The target was a DNA-binding transcriptional regulator of the ArsR family, from Cryobacterium, and the binder was an antibody Fv. Both are numbered sequentially along each chain, without an antibody numbering scheme.

Target sequence: MHADAHGAVTYDIVYLLPAVDVVAELANPVRMKIILALRETEMSANHLADIVDGSPRIVARQLARPSAAGIVAERNHGLRVFYCLANEHVADLAINGVLQAQHAVPTEPDTRPSP

Starting design: VH: QVQLQESGPGLVKPSETLSLTCTVSGGSISSSNVRWGWIRQPPGKGLEWIGSINSSGSTNYNPSLKSRVTISVDTSKNQFSLKMNSMTAADTAVYYCARADFAPPDESGGRRYTYFAYWGQGTLVTVSS VL: QSALTQPPSVSGAPGQRVAISCTGSSANIGEVDNVHWYQQLPRTAPKLLIYGDKERPSGVPDRFSGSQSGTSASLVITGLQPEDEADYFCQSWDYKLLAKVFGTGTKVTVL

Modelled complex:
Amino acid sequence: MHADAHGAVTYDIVYLLPAVDVVAELANPVRMKIILALRETEMSANHLADIVDGSPRIVARQLARPSAAGIVAERNHGLRVFYCLANEHVADLAINGVLQAQHAVPTEPDTRPSP
Amino acid sequence: QVQLQESGPGLVKPSETLSLTCTVSGGSISSSNVRWGWIRQPPGKGLEWIGSINSSGSTNYNPSLKSRVTISVDTSKNQFSLKMNSMTAADTAVYYCARADFAPPDESGGRRYTYFAYWGQGTLVTVSS
Amino acid sequence: QSALTQPPSVSGAPGQRVAISCTGSSANIGEVDNVHWYQQLPRTAPKLLIYGDKERPSGVPDRFSGSQSGTSASLVITGLQPEDEADYFCQSWDYKLLAKVFGTGTKVTVL
Repeated sequence: MHADAHGAVTYDIVYLLPAVDVVAELANPVRMKIILALRETEMSANHLADIVDGSPRIVARQLARPSAAGIVAERNHGLRVFYCLANEHVADLAINGVLQAQHAVPTEPDTRPSP
Repeated sequence: QVQLQESGPGLVKPSETLSLTCTVSGGSISSSNVRWGWIRQPPGKGLEWIGSINSSGSTNYNPSLKSRVTISVDTSKNQFSLKMNSMTAADTAVYYCARADFAPPDESGGRRYTYFAYWGQGTLVTVSS
Repeated sequence: QSALTQPPSVSGAPGQRVAISCTGSSANIGEVDNVHWYQQLPRTAPKLLIYGDKERPSGVPDRFSGSQSGTSASLVITGLQPEDEADYFCQSWDYKLLAKVFGTGTKVTVL
């Protein structure tokens, strides 16, 4: 505990700095798409490559830092690498980012007169 | 023990919206490491996954149904719900709610898949004029 | 357009062994252990029988076993009993459809 942070263990700088790193890992549309794809099941680099219209090498490069940070887990099965989420927190964050963006984008068919 | 119970109308007119609610008892909808799902079964036929939601509101939908499906959660009522627009006769089915559990973490700490550990009793929804 | 195909029915006498196949493709049944099985007794909801190809949840008798090889999975019931008469469904994730998919279902009849 720092002296000027009474009862602030949840929002202390100790947690805010790692939290910024987690948010930074989502600041990429390819990584967001991959994270969202992993919500129900593990996927191989080839499966994810198809989803992002890329290559398995691109997927591995994109997931290297999230994997090192423990946001995704890697599992080897033979010569294939599978990725999955350690928990739902990063996917929930990605979903909330999409929801925030959808809220900010005007809806054409349902637009009422505004200012 | 966790129990799930579907509720809602048994009859829906064509082109109208189905609205179903699943009430969770014997456990919390805010439980970690689970998702809450909807599955349907046309009479005498197989099962079709509709989608899932977690307690934070993170949804995942069957892409074949996504354009007309909304799943939501109300943690204060320990409930989650299904809305399906533009119902047709082909949507006549028994609708189940279910709890999907994640696999136990493997040695890498990852959760590899989900499976439907608990099911509601189901409710028949007929789409007819 | 069933992604997972099962025989429509199998039968056996009490005490016998029956096997139910679940045939898929590389898009939904592969080298990984993620096929699940559900038992649906007449006019009831499905119940989890096997998850992760071969794992039995608490309360499921050890006469039920699952396995997976190539693009197929199998559920085996040994020591068949009258209460095993039910529909059985396999389930996996389909990586092309991006959905959970269920098999066509198999009715087990106890003679």

The site centred on the target loop from Arg39 to Ser44, with neighbouring helices presenting His47, Ile51, Glu88 and Asp92, and strands presenting Arg75, Phe82 and Leu85. Residues marked heavy or light belong to the antibody, and all others to the target. All structures and effects on binding were computed, not measured.

## Candidate 1

Heavy p.Gly109Lys and p.Arg111His were evaluated together, and the binder was predicted to bind much more weakly than the working design, at this point the starting antibody. In CDR-H3, heavy Gly109 had grazed Ala73 and Ala86, while heavy Arg111 hydrogen-bonded to Leu85, backbone to backbone, and rested against Asn87. The candidate could not be placed reliably. Replacing glycine may have restricted the loop's shape, but the changes were not separated.

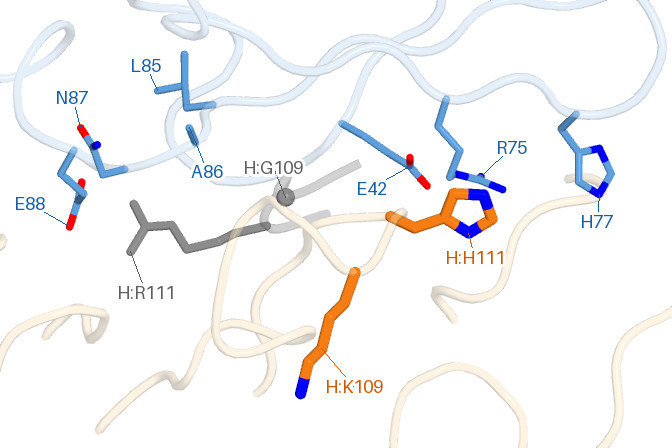
Heavy p.Gly109Lys and p.Arg111His are overlaid on the earlier pose near Leu85, Ala86 and Asn87, with old side chains gray, new ones orange and target residues blue. Dashes in these pictures mark polar contacts in a single prediction; the text counts only contacts that most of the models share.

## Candidate 2

Carrying heavy p.Arg112Asn and light p.Glu31Asp, the binder was impaired in predicted binding relative to the working design. Heavy Arg112 had bonded to Thr41 and Glu42 through its backbone, formed a salt bridge with Glu42 and lain against Arg75 despite their like charges. Light Glu31, in CDR-L1, had a backbone hydrogen bond to His77. No dependable pose emerged, but a short, neutral asparagine could not have preserved the salt bridge.

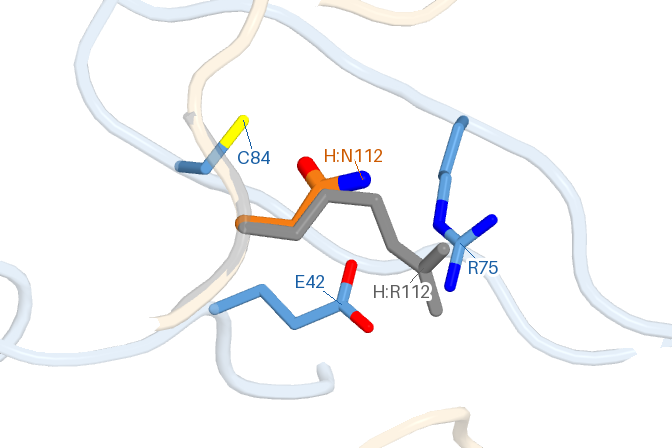
Heavy p.Arg112Asn is shown with Glu42, Arg75 and Cys84.

## Candidate 3

With heavy p.Arg111Pro and p.Arg112Lys introduced, predicted affinity fell steeply, and the binding mode became uncertain. Proline lacks an amide hydrogen and constrains the backbone, so it may have disturbed the pairing with Leu85. Lysine kept the charge facing Glu42 but lacked arginine's flat guanidinium group. Either could have contributed.

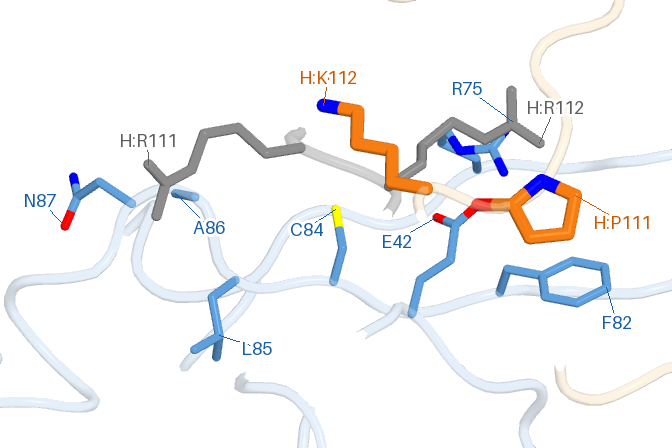
Heavy p.Arg111Pro and p.Arg112Lys are shown with Glu42, Arg75, Leu85 and Asn87.

## Candidate 4

Carrying heavy p.Arg35Asn and p.Thr59Gly, the binder was expected to bind about as well as the working design, and was not adopted. Heavy Arg35, in CDR-H1, had formed salt bridges with Glu40 and Glu88, whereas asparagine only brushed Glu40. Heavy Gly59 kept the backbone bond to Arg39, which needed no side chain. Heavy Ser52 and Thr114 each lost a bond to Glu40, and heavy Phe102 left Glu88, while light Tyr95 gained packing on Thr41. Relief of the repulsion between heavy Arg35 and Arg39 may have offset some of these losses.

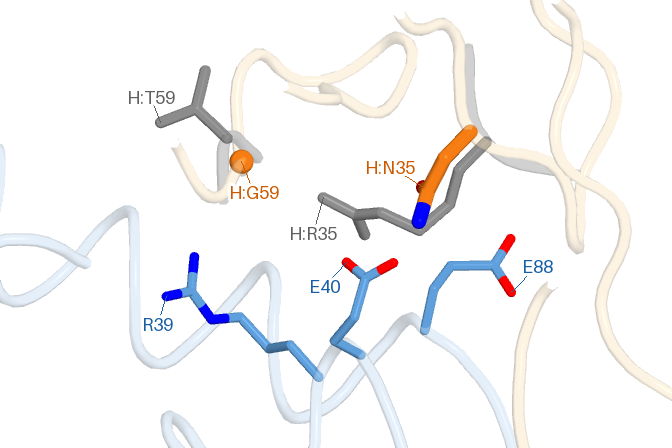
Heavy p.Arg35Asn and p.Thr59Gly are shown with Arg39, Glu40 and Glu88.

## Candidate 5

Introduced into the binder, heavy p.Arg112Tyr and light p.Glu31Arg gave a severely compromised predicted affinity. No convincing complex was obtained. Tyrosine offered no charge to Glu42, and the light-chain change reversed a charge beside His77, so both were plausible liabilities.

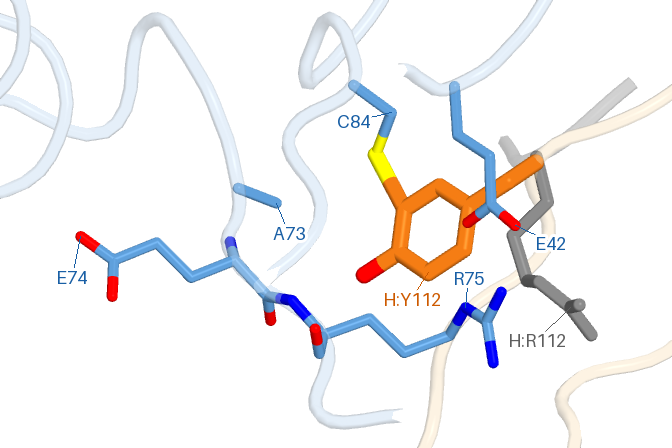
Heavy p.Arg112Tyr is shown with Glu42, Arg75 and Cys84.

## Candidate 6

The predicted effect of heavy p.Arg111His and light p.Leu98His on affinity was beneficial, and this candidate became the working design. Heavy His111 retained the backbone pairing with Leu85 and the packing on Asn87. Light His98, in CDR-L3, lay against Ile51 as leucine had, and heavy Arg112 lost its backbone bond to Thr41. These contacts did not explain the gain. The tolerance of histidine here did, however, cast suspicion on heavy Lys109 in candidate 1.

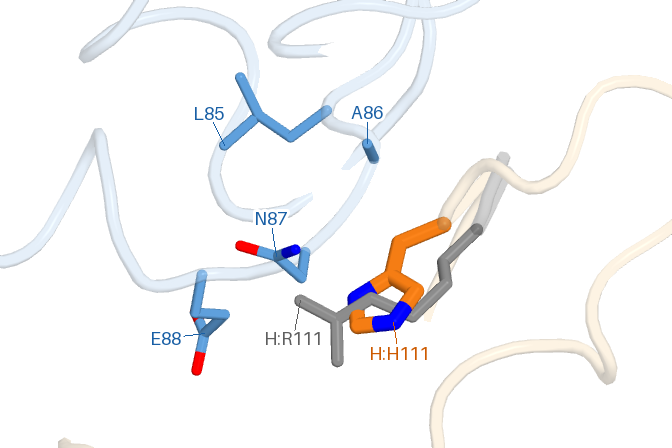
Heavy p.Arg111His is shown with Leu85, Ala86, Asn87 and Glu88.

## Candidate 7

Heavy p.Tyr61Arg and p.Gly109Arg were evaluated, and the binder was predicted to bind far more weakly than the working design. Heavy Tyr61, in CDR-H2, had no persistent target contact, and heavy Gly109 only skimmed Ala86, yet the candidate had no reliable pose. A long cation at heavy 109 had again accompanied a large loss, suggesting that glycine served the loop's conformation, although heavy Tyr61 might also have had a structural role.

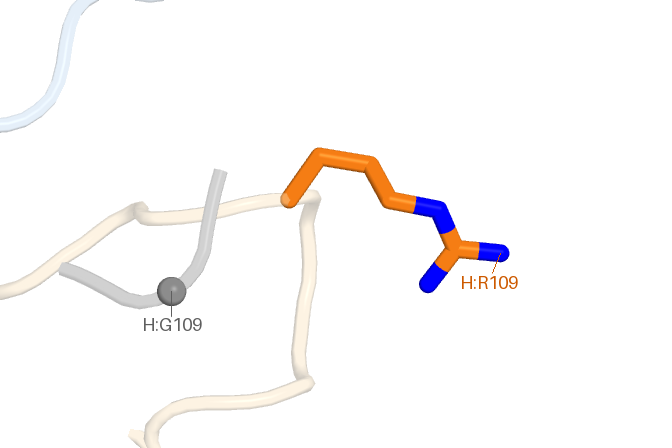
Heavy p.Gly109Arg is overlaid on the earlier pose, with no target residue near enough to be drawn.

## Candidate 8

Carrying heavy p.Tyr113Thr and light p.Glu31Lys, the binder was greatly impaired in modelled binding, and its placement was unresolved. In the working design, light Glu31 formed a salt bridge with Arg80 besides its bond to His77, so lysine probably turned attraction into repulsion. Heavy Tyr113 had only marginal contact with Glu40 and Thr41, but its ring may have supported CDR-H3.

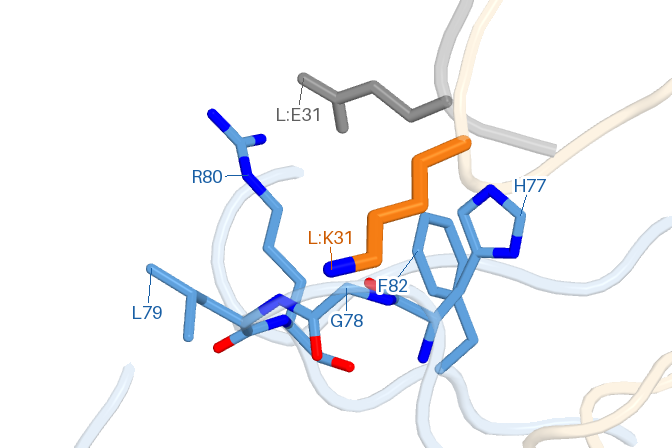
Light p.Glu31Lys is overlaid on the earlier pose near His77, Arg80 and Phe82.

## Candidate 9

With heavy p.Val34Phe and p.Ser56Gly introduced, predicted affinity held roughly steady, and the working design was kept. Heavy Val34 had grazed Glu88, and the larger phenylalanine found no lasting contact. Glycine removed the hydroxyl of heavy Ser56 and its hydrogen bond to Asp92. That bond appeared dispensable, perhaps because water could replace it.

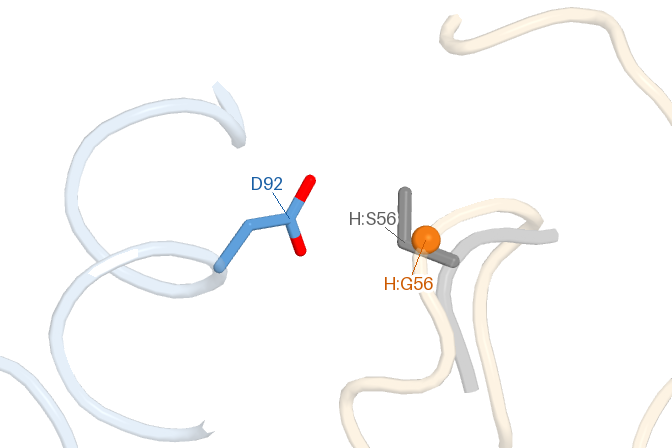
Heavy p.Ser56Gly is shown with Asp92.

## Candidate 10

Carrying heavy p.Ser108Glu and p.His111Glu, the binder was expected to bind much worse than the working design. Heavy Ser108 had lightly touched Ala73, Glu74 and Arg75, and heavy His111 had lain along Leu85 and Asn87. Without a trustworthy pose the cause remained open, but the added carboxylates may have been repelled by Glu42, Glu74 or Glu88.

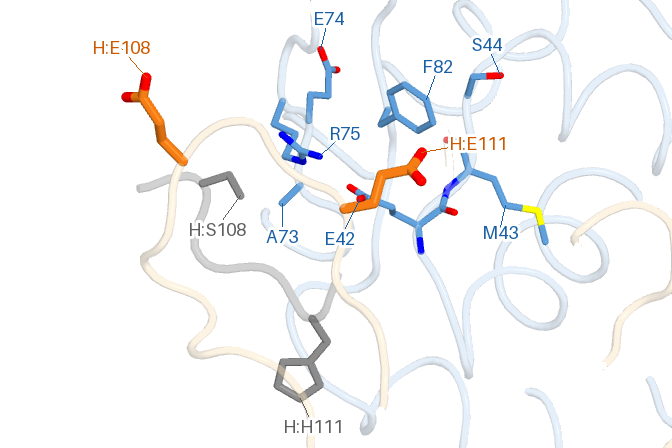
Heavy p.Ser108Glu and p.His111Glu are overlaid on the earlier pose near Glu42, Glu74 and Arg75.

## Candidate 11

Introduced together, heavy p.Asn54Gly and p.Phe102Leu sharply compromised predicted affinity. Heavy Asn54, in CDR-H2, had hydrogen-bonded to Glu88 and Asp92, and both it and heavy Phe102 had packed against Glu88. Neither replacement maintained contact with the target. New hydrogen bonds, from heavy Thr114 to the Glu40 backbone and from light Asn34 to Glu42, did not compensate. This acidic helix seemed to need polar partners, close packing or both.

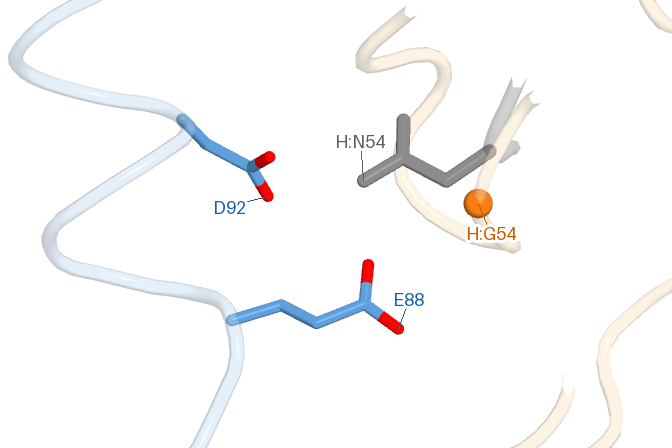
Heavy p.Asn54Gly is shown with Glu88 and Asp92.

## Candidate 12

The computed effect of heavy p.His111Glu and p.Arg112Lys on affinity was strongly detrimental. The residues that had paired with Leu85 and Glu42 were both replaced, and no credible pose remained. Each change had already appeared in a large loss with a different partner. This suggested that an acid suited heavy 111 poorly and that heavy 112 needed more than positive charge, though neither was tested alone.

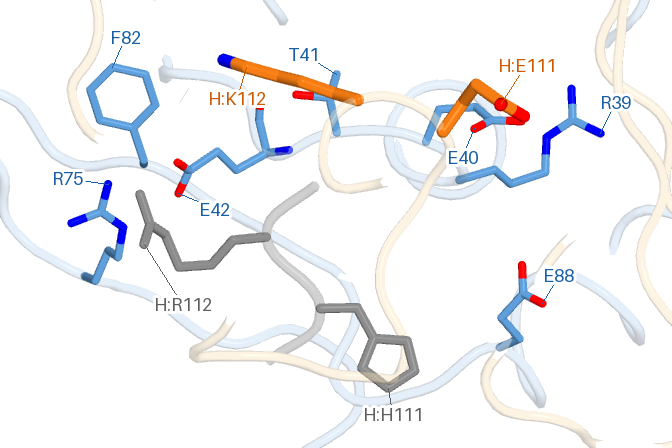
Heavy p.His111Glu and p.Arg112Lys are overlaid on the earlier pose near Glu42, Arg75 and Glu88.

## Candidate 13

Heavy p.His111Lys and light p.Tyr95Gln were evaluated, and predicted binding was far weaker than in the working design. Light Tyr95, in CDR-L3, had covered Met43 and His47 and hydrogen-bonded to the Glu42 backbone. The candidate's orientation was uncertain, but glutamine could hardly have matched that aromatic surface. Since heavy 111 had accommodated cationic arginine, the lost ring was the likelier cause.

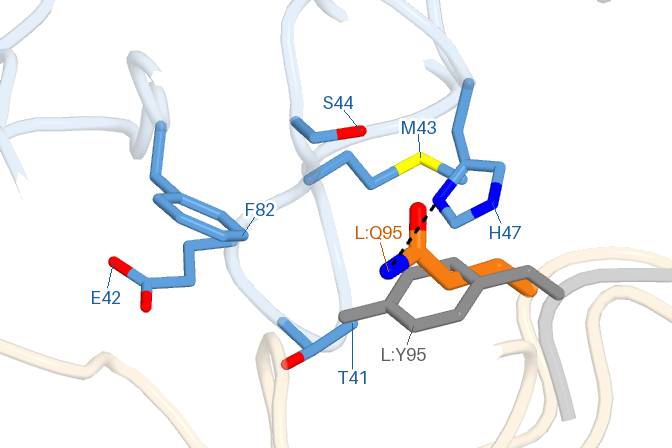
Light p.Tyr95Gln is shown with Glu42, Met43 and His47.

## Candidate 14

Carrying heavy p.Ser58Arg and light p.Glu31Asp, the binder was improved in predicted binding and became the working design. In CDR-H2, heavy Ser58 had scarcely reached Arg39, Asp92 and Ile95, whereas arginine lay against Asp92 and Ile95 and hydrogen-bonded to Asn96. Light Asp31 kept the Arg80 salt bridge, exchanged the His77 bond for one to Ser44, and packed against His47, Arg80 and Phe82.

Together these gains apparently outweighed the loss of heavy Asn60 packing on Arg39 and of the backbone-directed bonds from heavy Thr114 to Glu40 and light Tyr95 to Glu42. The result also implicated heavy Asn112, more than light Asp31, in candidate 2.

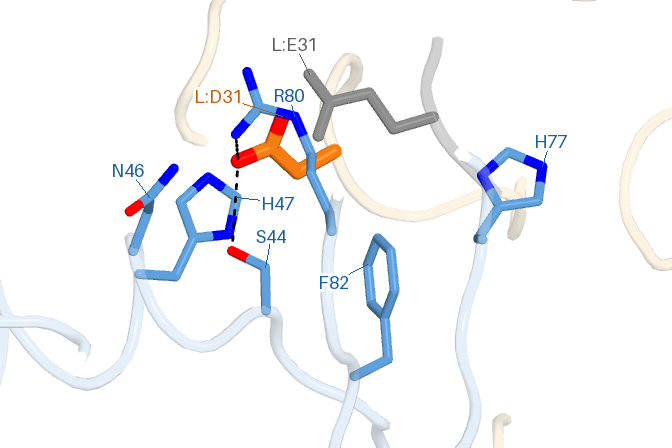
Light p.Glu31Asp is shown with Ser44, His47, Arg80 and Phe82.

## Candidate 15

With heavy p.Pro105Leu and light p.Pro57Ala introduced, predicted affinity rose, and both were carried forward. Heavy Pro105, in CDR-H3, had made no steady contact, but leucine packed against Arg75, whose aliphatic stem can support a hydrophobic neighbour. Light Tyr95 also gained packing on Asp50. Light 57, in CDR-L2, engaged the target neither before nor after, so leucine was the more evident contributor, although an indirect effect of alanine remained possible.

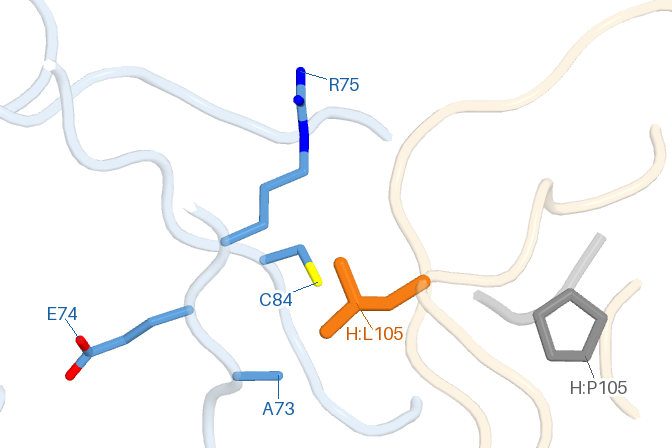
Heavy p.Pro105Leu is shown near Ala73, Glu74, Arg75 and Cys84, with the old binder overlaid on the new pose.

## Recognition of the site

Candidate 15 was the best design overall, with a confidently modelled interface and predicted binding far stronger than at the start. It combined heavy p.Ser58Arg, p.Pro105Leu and p.Arg111His with light p.Glu31Asp, p.Pro57Ala and p.Leu98His.

Final design: VH: QVQLQESGPGLVKPSETLSLTCTVSGGSISSSNVRWGWIRQPPGKGLEWIGSINSSGRTNYNPSLKSRVTISVDTSKNQFSLKMNSMTAADTAVYYCARADFAPLDESGGHRYTYFAYWGQGTLVTVSS VL: QSALTQPPSVSGAPGQRVAISCTGSSANIGDVDNVHWYQQLPRTAPKLLIYGDKERASGVPDRFSGSQSGTSASLVITGLQPEDEADYFCQSWDYKLHAKVFGTGTKVTVL

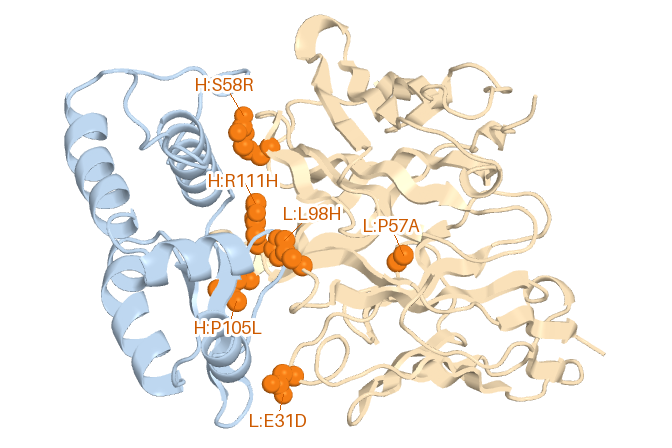
The final complex is shown with the target pale blue, the binder pale orange and the side chains changed from the start as orange spheres.

Changes always came in pairs, so individual preferences remained inferences. The predictions favored a CDR-H3 that paired its backbone with Glu42, Leu85 and Ala86, with arginine at heavy 112 for Glu42, histidine at heavy 111 against Asn87, glycine at heavy 109 and leucine at heavy 105 against Arg75. Along the helix from Glu88 to Asn96, they favored a hydrogen-bonding amide at heavy 54, an aromatic ring at heavy 102 and the reach of arginine at heavy 58. The light chain was best served by an acid at 31 facing Arg80, tyrosine at 95 across Met43, His47, Asp50 and Ile51, and histidine at 98, which finally lay against Ala37 and Arg39.

Heavy 34, 35, 56 and 59 appeared more permissive. The predictions argued against replacing heavy Arg112 or light Tyr95, stripping the heavy-chain contacts of Glu88 and Asp92, placing long cations at heavy 109 or light 31, and introducing glutamate or proline at heavy 111.